The surface that this antibody Fv covered on stage V sporulation protein G, from Bacillota, was made of strands, loops and a stretch of helix, with aromatic and methionine side chains set among charged ones, many of them lysines. Every structure and every effect on binding described here was computed, not measured.

Target sequence: MQISEVRLKKRDGDDKFLASGSITFEGMFVVSGIKVMRAKSGDLFVAYPSWKNSDGEYKDVCFPMTKALREDINMQVLSKYEEL

Starting design: VH: QVQLQQSGPRLVRPSQTLSLTCAISGDSIDDYTEAWSWIRQSPSRGLEWLGRTLYRRSWVNDYAVSVKSRITVNPDTSRNQFTLQLNSVTPEDTALYYCARMDTVFELALGYFDYWGQGTLVTVSS VL: QSALTQPASVSGSPGQSITISCTGTSSDIGYEAAFSWYQQHPDKAPKVLLYEGDDRASGVSSRFSGSKSGNTASLTISGLQAEDQADYHCSSVNFDQNVVFGGGTKLTVL

Predicted starting complex, target first:
């Protein structure tokens, strides 16, 4: 599954939540609500969409199902972030 | 070095509330890349995840369906610890209780428990 | 009843390889990125061996490896040693994003 586009908007005023945007796969499927975050180590990572259900529980909406895809998303999203 | 130190009563009477505390050293409870869980172990049920607390934009709790109506997990940032409250206990709640840190919290599907407390055997008996 | 099924026991001789299976529904075992394996010696807390399918935790011997085929995850221990005698637990994150465990496997080293 190929990433065809990454869109990010830089977020000012927060040293932990740095950007938000979307990933388009194959020019056909868009995942919006992805975030660029900073860990306490200082390293950047990609956070995926989540929602809070009616019982107040945190649930992931979507996420990469393989290590290879997760690493590809990290590389392309974080590279895009550095261009901003 | 991250360490989890458990405390709390080892004997609880039926219908009462089981309360345990997990104190964290070498890490901060409000780190948003981690989640903090309670897990129990018994001969009949094996390992059983009970629930977790994690910080995102606010504190969020997730609970196993089997105990959801009776459980509360509370973070305490000022003491760098979290607690388990399990209401209306029965002898079936007798187990060895562990607290554990879950790594990779933003991808809960990837989560695993890299640090565990020492365990507290809690007996529910009259 | 555990959500994931493991054999109750497995045995092997020093130097041999053994495999411990962990089977569930596709919703219970999830995908390769979602499962982990724990070793537990008597009277000790569990200790993570593998995470994200086949990544070894810090300090874990390369004799421990993981794989998944269909709804079955497998832990393989090669070059079996006496200290490998312990209980082994598999774990997965299900589609409701709850953590589930296997029933555990007692490994005896003969």
């Amino acid at each position: 599954m190929q990433i065809s586009e990454v869109r990010l908007k830089k977020r000012d005023g927060d040293d932990k939540f740095l950007a938000s945007g979307s990933i388009t796969f194959e020019g056909m499927f868009v995942v919006s609500g992805i975030k660029v975050m900073r860990a306490k180590s200082g390293d950047l990572f990609v956070a995926y969409p989540s929602w809070k259900n009616s019982d107040g529980e945190y649930k992931d909406v979507c996420f990469p199902m393989t290590k290879a895809l997760r690493e590809d998303i990290n590389m392309q999203v974080l590279s895009k972030y550095e261009e901003l | 070095q991250v360490q989890l130190q458990q405390s709390g009563p080892r004997l609880v009477r039926p219908s009462q509330t089981l309360s345990l505390t997990c104190a964290i050293s070498g890490d901060s409870i409000d780190d948003y890349t981690e989640a903090w869980s309670w897990i129990r172990q018994s001969p009949s049920r094996g390992l059983e995840w009970l629930g977790r607390t994690l910080y995102r934009r606010s504190w969020v709790n997730d609970y196993a369906v089997s105990v959801k109506s009776r459980i509360t997990v509370n973070p305490d940032t000022s003491r760098n610890q979290f607690t388990l409250q399990l209401n209306s206990v029965t002898p079936e709640d007798t187990a060895l209780y562990y607290c554990a840190r879950m790594d990779t919290v933003f991808e809960l599907a990837l989560g695993y428990f890299d640090y565990w407390g020492q365990g507290t055997l809690v007996t529910v008996s009259s | 009843q555990s959500a994931l099924t493991q054999p109750a026991s497995v045995s092997g001789s020093p130097g041999q390889s053994i495999t411990i299976s962990c089977t569930g529904t596709s919703s219970d075992i999830g995908y390769e990125a979602a499962f982990s394996w724990y070793q537990q010696h008597p009277d000790k807390a569990p200790k993570v061996l593998l995470y994200e399918g086949d990544d070894r935790a810090s300090g874990v011997s390369s004799r421990f490896s993981g794989s998944k085929s269909g709804n079955t995850a497998s832990l393989t221990i090669s070059g079996l040693q006496a200290e490998d005698q312990a209980d082994y637990h598999c774990s997965s994150v299900n589609f409701d994003q709850n953590v589930v465990f296997g029933g555990g496997t007692k490994l005896t080293v003969l």

Residues were numbered sequentially along each chain, not by an antibody convention. Each variant was made from the running best, initially the starting design, and compared with it.

Heavy-chain E34Q was predicted to impair binding. Glu34, in CDR-H1, had formed a salt bridge with target Lys40. The variant could not be placed reliably on the target, but since glutamine keeps the size of glutamate without its charge, the ion pair probably mattered.

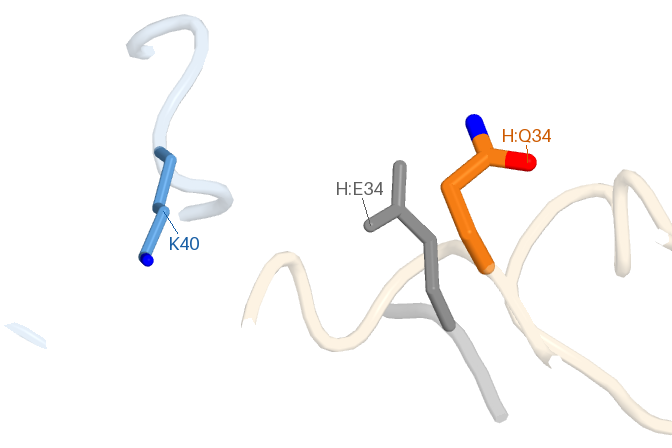
Heavy-chain E34Q beside target Lys40, with the old side chain gray, the new one orange and the target blue. Throughout, dashed lines are the polar contacts of just the one model drawn; some don't hold up in repeat predictions, and the text doesn't count them.

Heavy-chain Y32S/L108S was disfavored by the calculation. Tyr32 had lain against target Lys16, Met37, Arg38 and Phe45 and hydrogen-bonded to the Arg38 backbone, while Leu108 had rested on target Tyr58. Serine is too small to cover such surfaces, a plausible cause, although no dependable model emerged and neither replacement was tested alone.

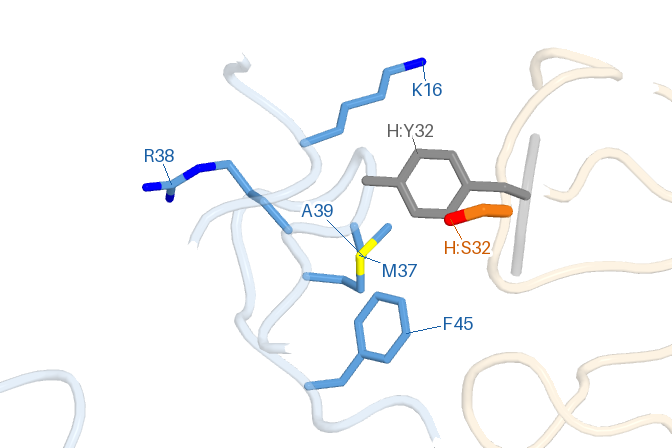
Heavy-chain Y32S with target Lys16, Met37, Arg38, Ala39 and Phe45.

Heavy-chain V105K/light-chain A33F was predicted to improve binding. Light-chain Ala33 had only grazed target Met65, whereas phenylalanine spread across Pro64, Met65, Thr66 and Lys67. Heavy-chain Lys105 brushed target Phe45, where valine had made no lasting contact. The surface buried by the new ring offered the likelier explanation, but the two effects were not separated. Both replacements entered the running best.

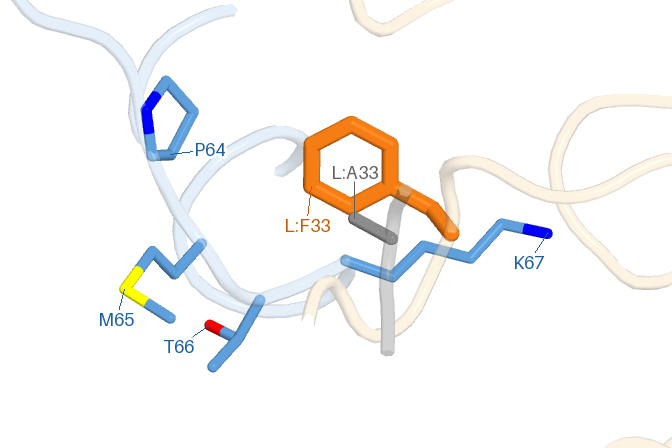
Light-chain A33F with target Pro64, Met65, Thr66 and Lys67.

Predicted affinity was lower for heavy-chain R56M/F106W. Arg56 had leaned on target Tyr58, and Phe106 on target Phe45 and Ala47. The larger indole may have fitted poorly, or methionine may have been an inadequate substitute for arginine; the modelled complex was too uncertain to decide.

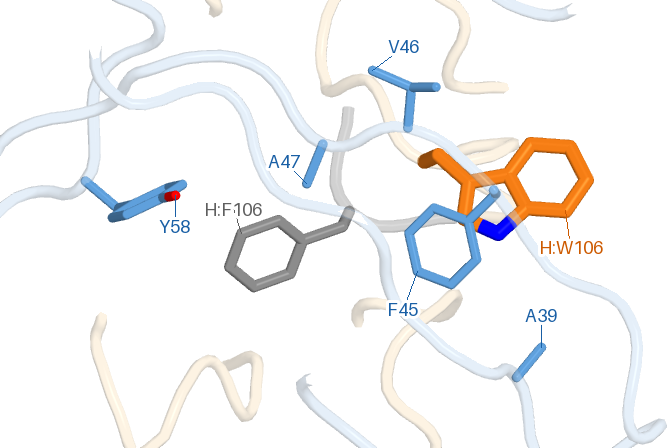
Heavy-chain F106W with target Ala39, Phe45, Val46, Ala47 and Tyr58.

Heavy-chain W59D/light-chain D55Q was strongly disfavored by the calculation. Light-chain Asp55 had formed a salt bridge with target Lys67, which a neutral amide cannot reproduce. Heavy-chain Trp59 had lacked a steady target contact, although it might have supported the shape of CDR-H2. No reliable arrangement was obtained, and the loss could not be assigned to either replacement.

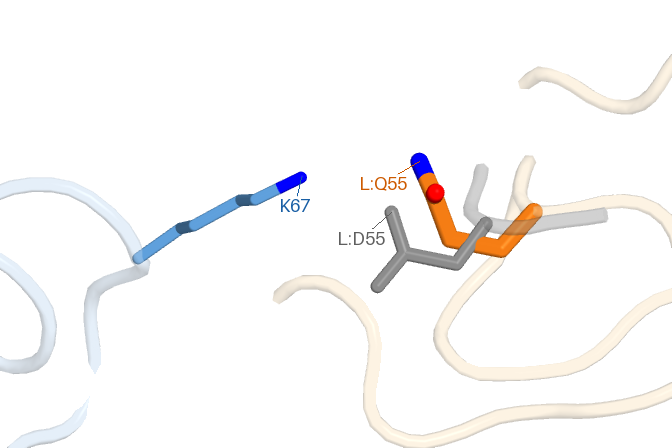
Light-chain D55Q beside target Lys67.

Heavy-chain E107S was predicted to be neutral. Glu107, in CDR-H3, had touched target Tyr48 and paired with Arg70; serine instead hydrogen-bonded to target Asp60. The new bond may have offset the loss, or the salt bridge may have been worth little. The running best kept glutamate.

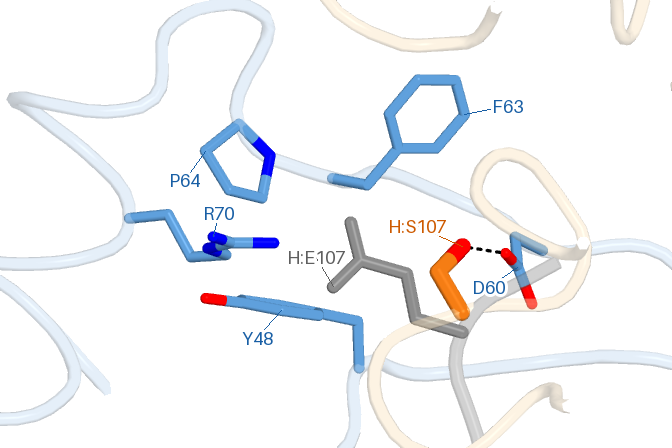
Heavy-chain E107S with target Tyr48, Asp60, Phe63, Pro64 and Arg70.

Light-chain N98D left predicted affinity about the same and was not retained. A hydrogen bond to target Lys59 became a salt bridge. Charged groups are costlier to strip of water than amides, which may have cancelled the added attraction.

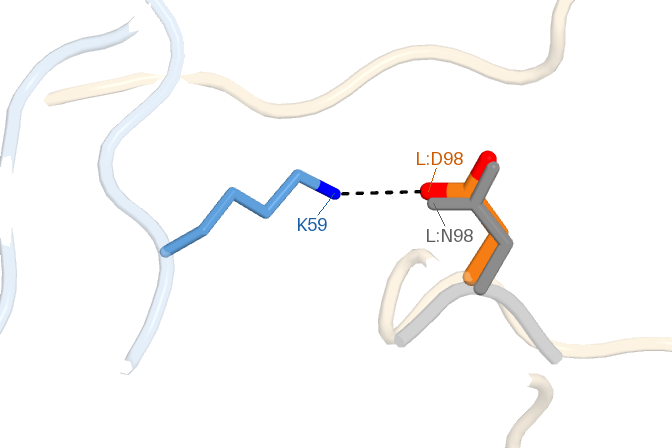
Light-chain N98D beside target Lys59.

Heavy-chain R56M/F106N was a poorer predicted binder. It removed the arginine beside target Tyr58 and the ring that had met target Phe45 and Ala47, and it gave no trustworthy structure. Both a larger and a smaller residue at position 106 had now fared worse, but each came with R56M, which could have accounted for both results.

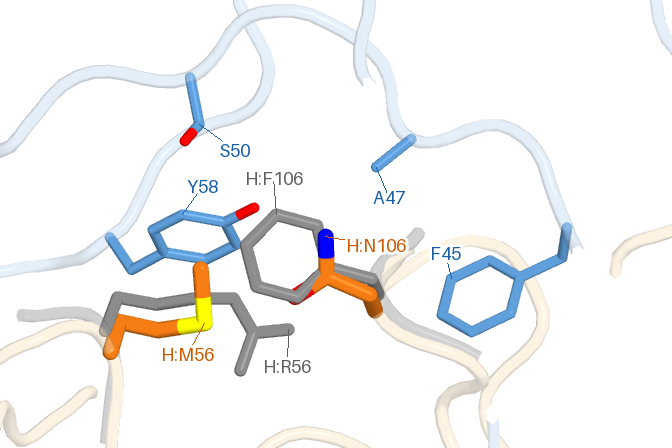
Heavy-chain R56M/F106N with target Phe45, Ala47, Ser50 and Tyr58.

The calculation favored heavy-chain V60A, which was carried forward. Alanine kept the contact that valine had made with target Tyr58, and the backbone of neighboring heavy-chain Trp59 gained a hydrogen bond to target Lys52. The smaller side chain may have let CDR-H2 settle closer. Farther away, heavy-chain Glu107 came against target Phe63, and light-chain Glu52 lost its salt bridge with target Arg70.

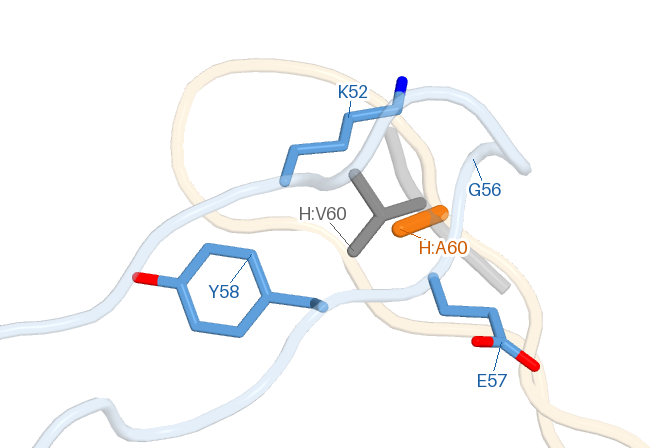
Heavy-chain V60A with target Lys52, Gly56, Glu57 and Tyr58.

Heavy-chain L110S was predicted to improve binding greatly and joined the running best. Leucine had pressed against target Arg70, which serine scarcely reached. Heavy-chain Phe106 now lay against that arginine, while heavy-chain Tyr32 and Leu108 regained contact with target Phe45 and Tyr58, respectively. Removing bulk apparently allowed the surrounding loops to seat better, and an aromatic ring can be a good partner for a guanidinium group.

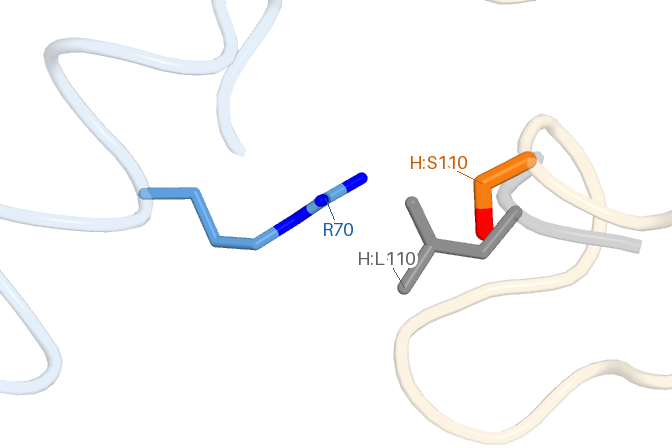
Heavy-chain L110S beside target Arg70.

Heavy-chain T33G was predicted to be deleterious. Threonine had rested on target Phe45, and glycine offered nothing in its place. Adjacent heavy-chain Tyr32 reached target Ala47 but lost its contact with Lys16 and its hydrogen bond to the Arg38 backbone, suggesting that glycine also loosened CDR-H1.

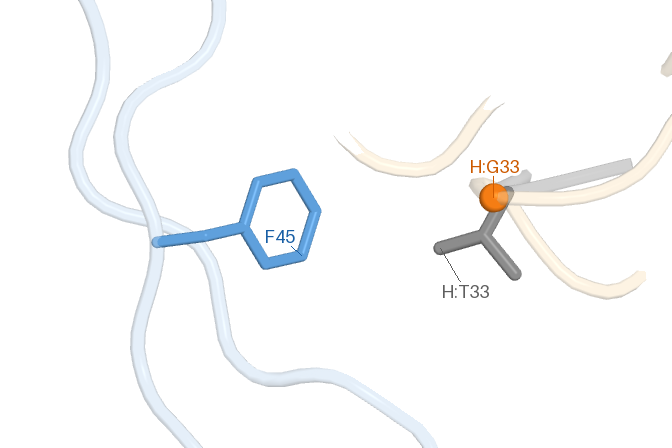
Heavy-chain T33G beside target Phe45.

With heavy-chain E107N, predicted affinity was essentially unchanged, and the running best stood. Asparagine preserved the contact with target Phe63 while giving up the salt bridge to Arg70. Together with the earlier serine variant, this implied that the charge here was dispensable.

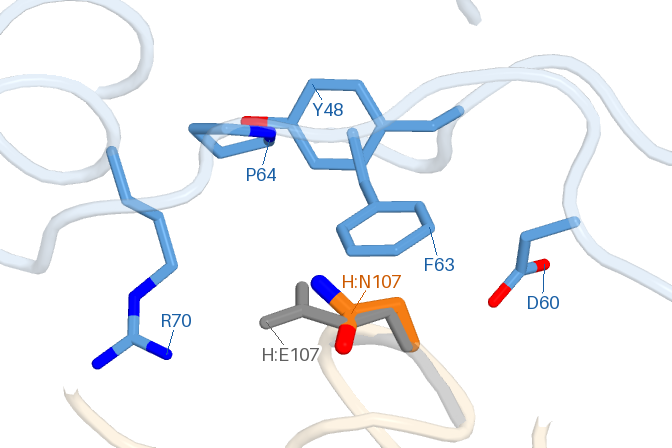
Heavy-chain E107N with target Tyr48, Asp60, Phe63, Pro64 and Arg70.

Heavy-chain M102E/E107S was predicted to impair binding. Position 102 had no stable target contact before or after. Ser107 gave up the contact with target Phe63 and only skimmed Arg70, and the backbone of heavy-chain Leu108 lost its hydrogen bond to target Asp60. Glu102 may have disturbed CDR-H3 from within, since E107S alone had been neutral, although that result came from an earlier running best.

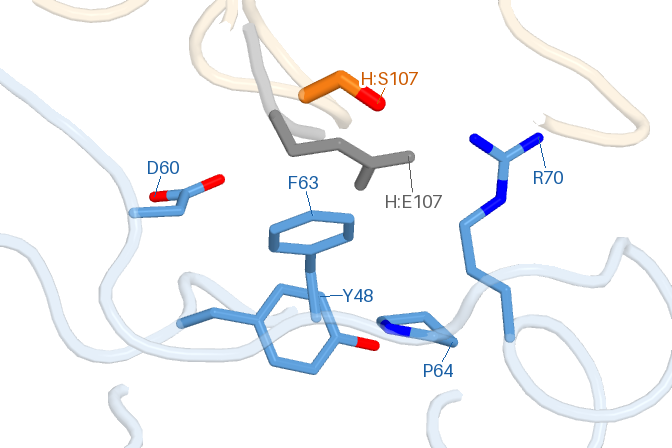
Heavy-chain E107S among target Tyr48, Asp60, Phe63, Pro64 and Arg70.

Light-chain Q97T was a much poorer predicted binder. Gln97, in CDR-L3, had stretched along target Lys59 and Asp60 and hydrogen-bonded to the Asp60 backbone. Threonine touched and hydrogen-bonded to Lys59 only, and heavy-chain Asp62 lost its salt bridge with that lysine. The shorter, branched side chain probably lacked the reach to hold this arrangement together.

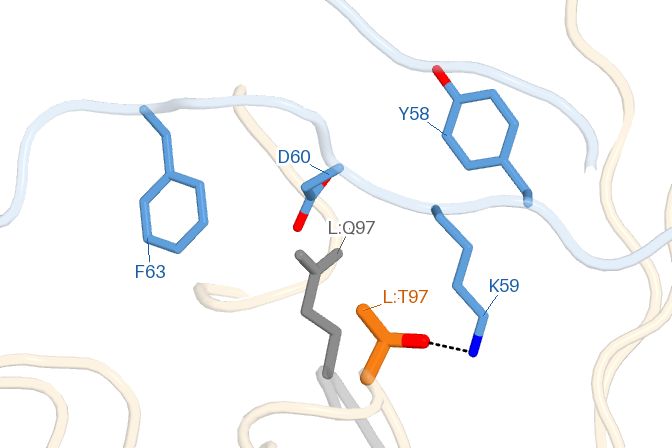
Light-chain Q97T with target Tyr58, Lys59, Asp60 and Phe63.

Predicted affinity was far lower for heavy-chain W59E/F106D. Glu59 kept the backbone hydrogen bond to target Lys52, but Asp106 made only glancing contacts with target Phe45, Val46, Tyr48, Arg70 and Asn74, forming no salt bridge to replace the ring against Arg70. Heavy-chain Ala60 and Leu108 also drew away from target Lys52 and Tyr58, respectively. Loss of the ring was a plausible cause, yet both variants with an acid at heavy-chain position 59 had suffered large losses, so either replacement could have been responsible.

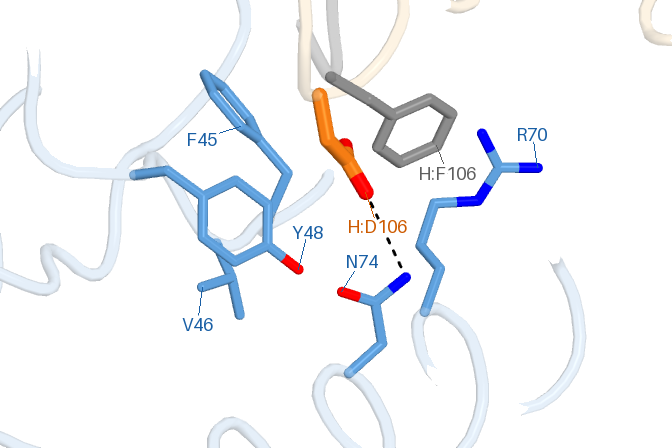
Heavy-chain F106D with target Phe45, Val46, Tyr48, Arg70 and Asn74.

The best design overall combined heavy-chain V60A/V105K/L110S with light-chain A33F. It was a far better predicted binder than the start, and its interface was modelled with confidence.

Final design: VH: QVQLQQSGPRLVRPSQTLSLTCAISGDSIDDYTEAWSWIRQSPSRGLEWLGRTLYRRSWANDYAVSVKSRITVNPDTSRNQFTLQLNSVTPEDTALYYCARMDTKFELASGYFDYWGQGTLVTVSS VL: QSALTQPASVSGSPGQSITISCTGTSSDIGYEFAFSWYQQHPDKAPKVLLYEGDDRASGVSSRFSGSKSGNTASLTISGLQAEDQADYHCSSVNFDQNVVFGGGTKLTVL

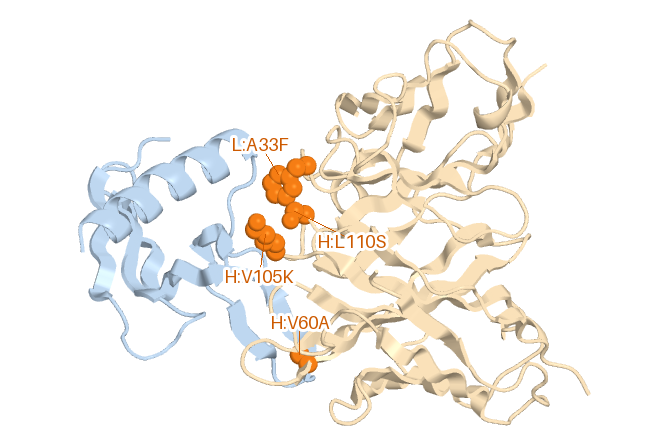
The final complex, with the target pale blue, the binder pale orange and the side chains that differ from the start as orange spheres.

For this target, the predictions favored a binder that covered the exposed hydrophobic side chains and met the nearby lysines with acids. Heavy-chain Tyr32 and Thr33 covered the region around target Phe45, heavy-chain Leu108 met target Tyr58, and light-chain Phe33 lay along target Met65 to Lys67. Single replacements gave the clearest support for an acid at heavy-chain 34 facing target Lys40, threonine over glycine at heavy-chain 33, and a glutamine at light-chain 97 reaching the target Asp60 backbone. Small side chains were preferred at heavy-chain 60 and especially 110, whereas charge mattered little at heavy-chain 107 or light-chain 98.

On the less direct evidence of paired replacements, the predictions also favored keeping heavy-chain Arg56 and Phe106 and light-chain Asp55, and avoiding serine at heavy-chain 32 and 108 and new acids at heavy-chain 59, 102 and 106.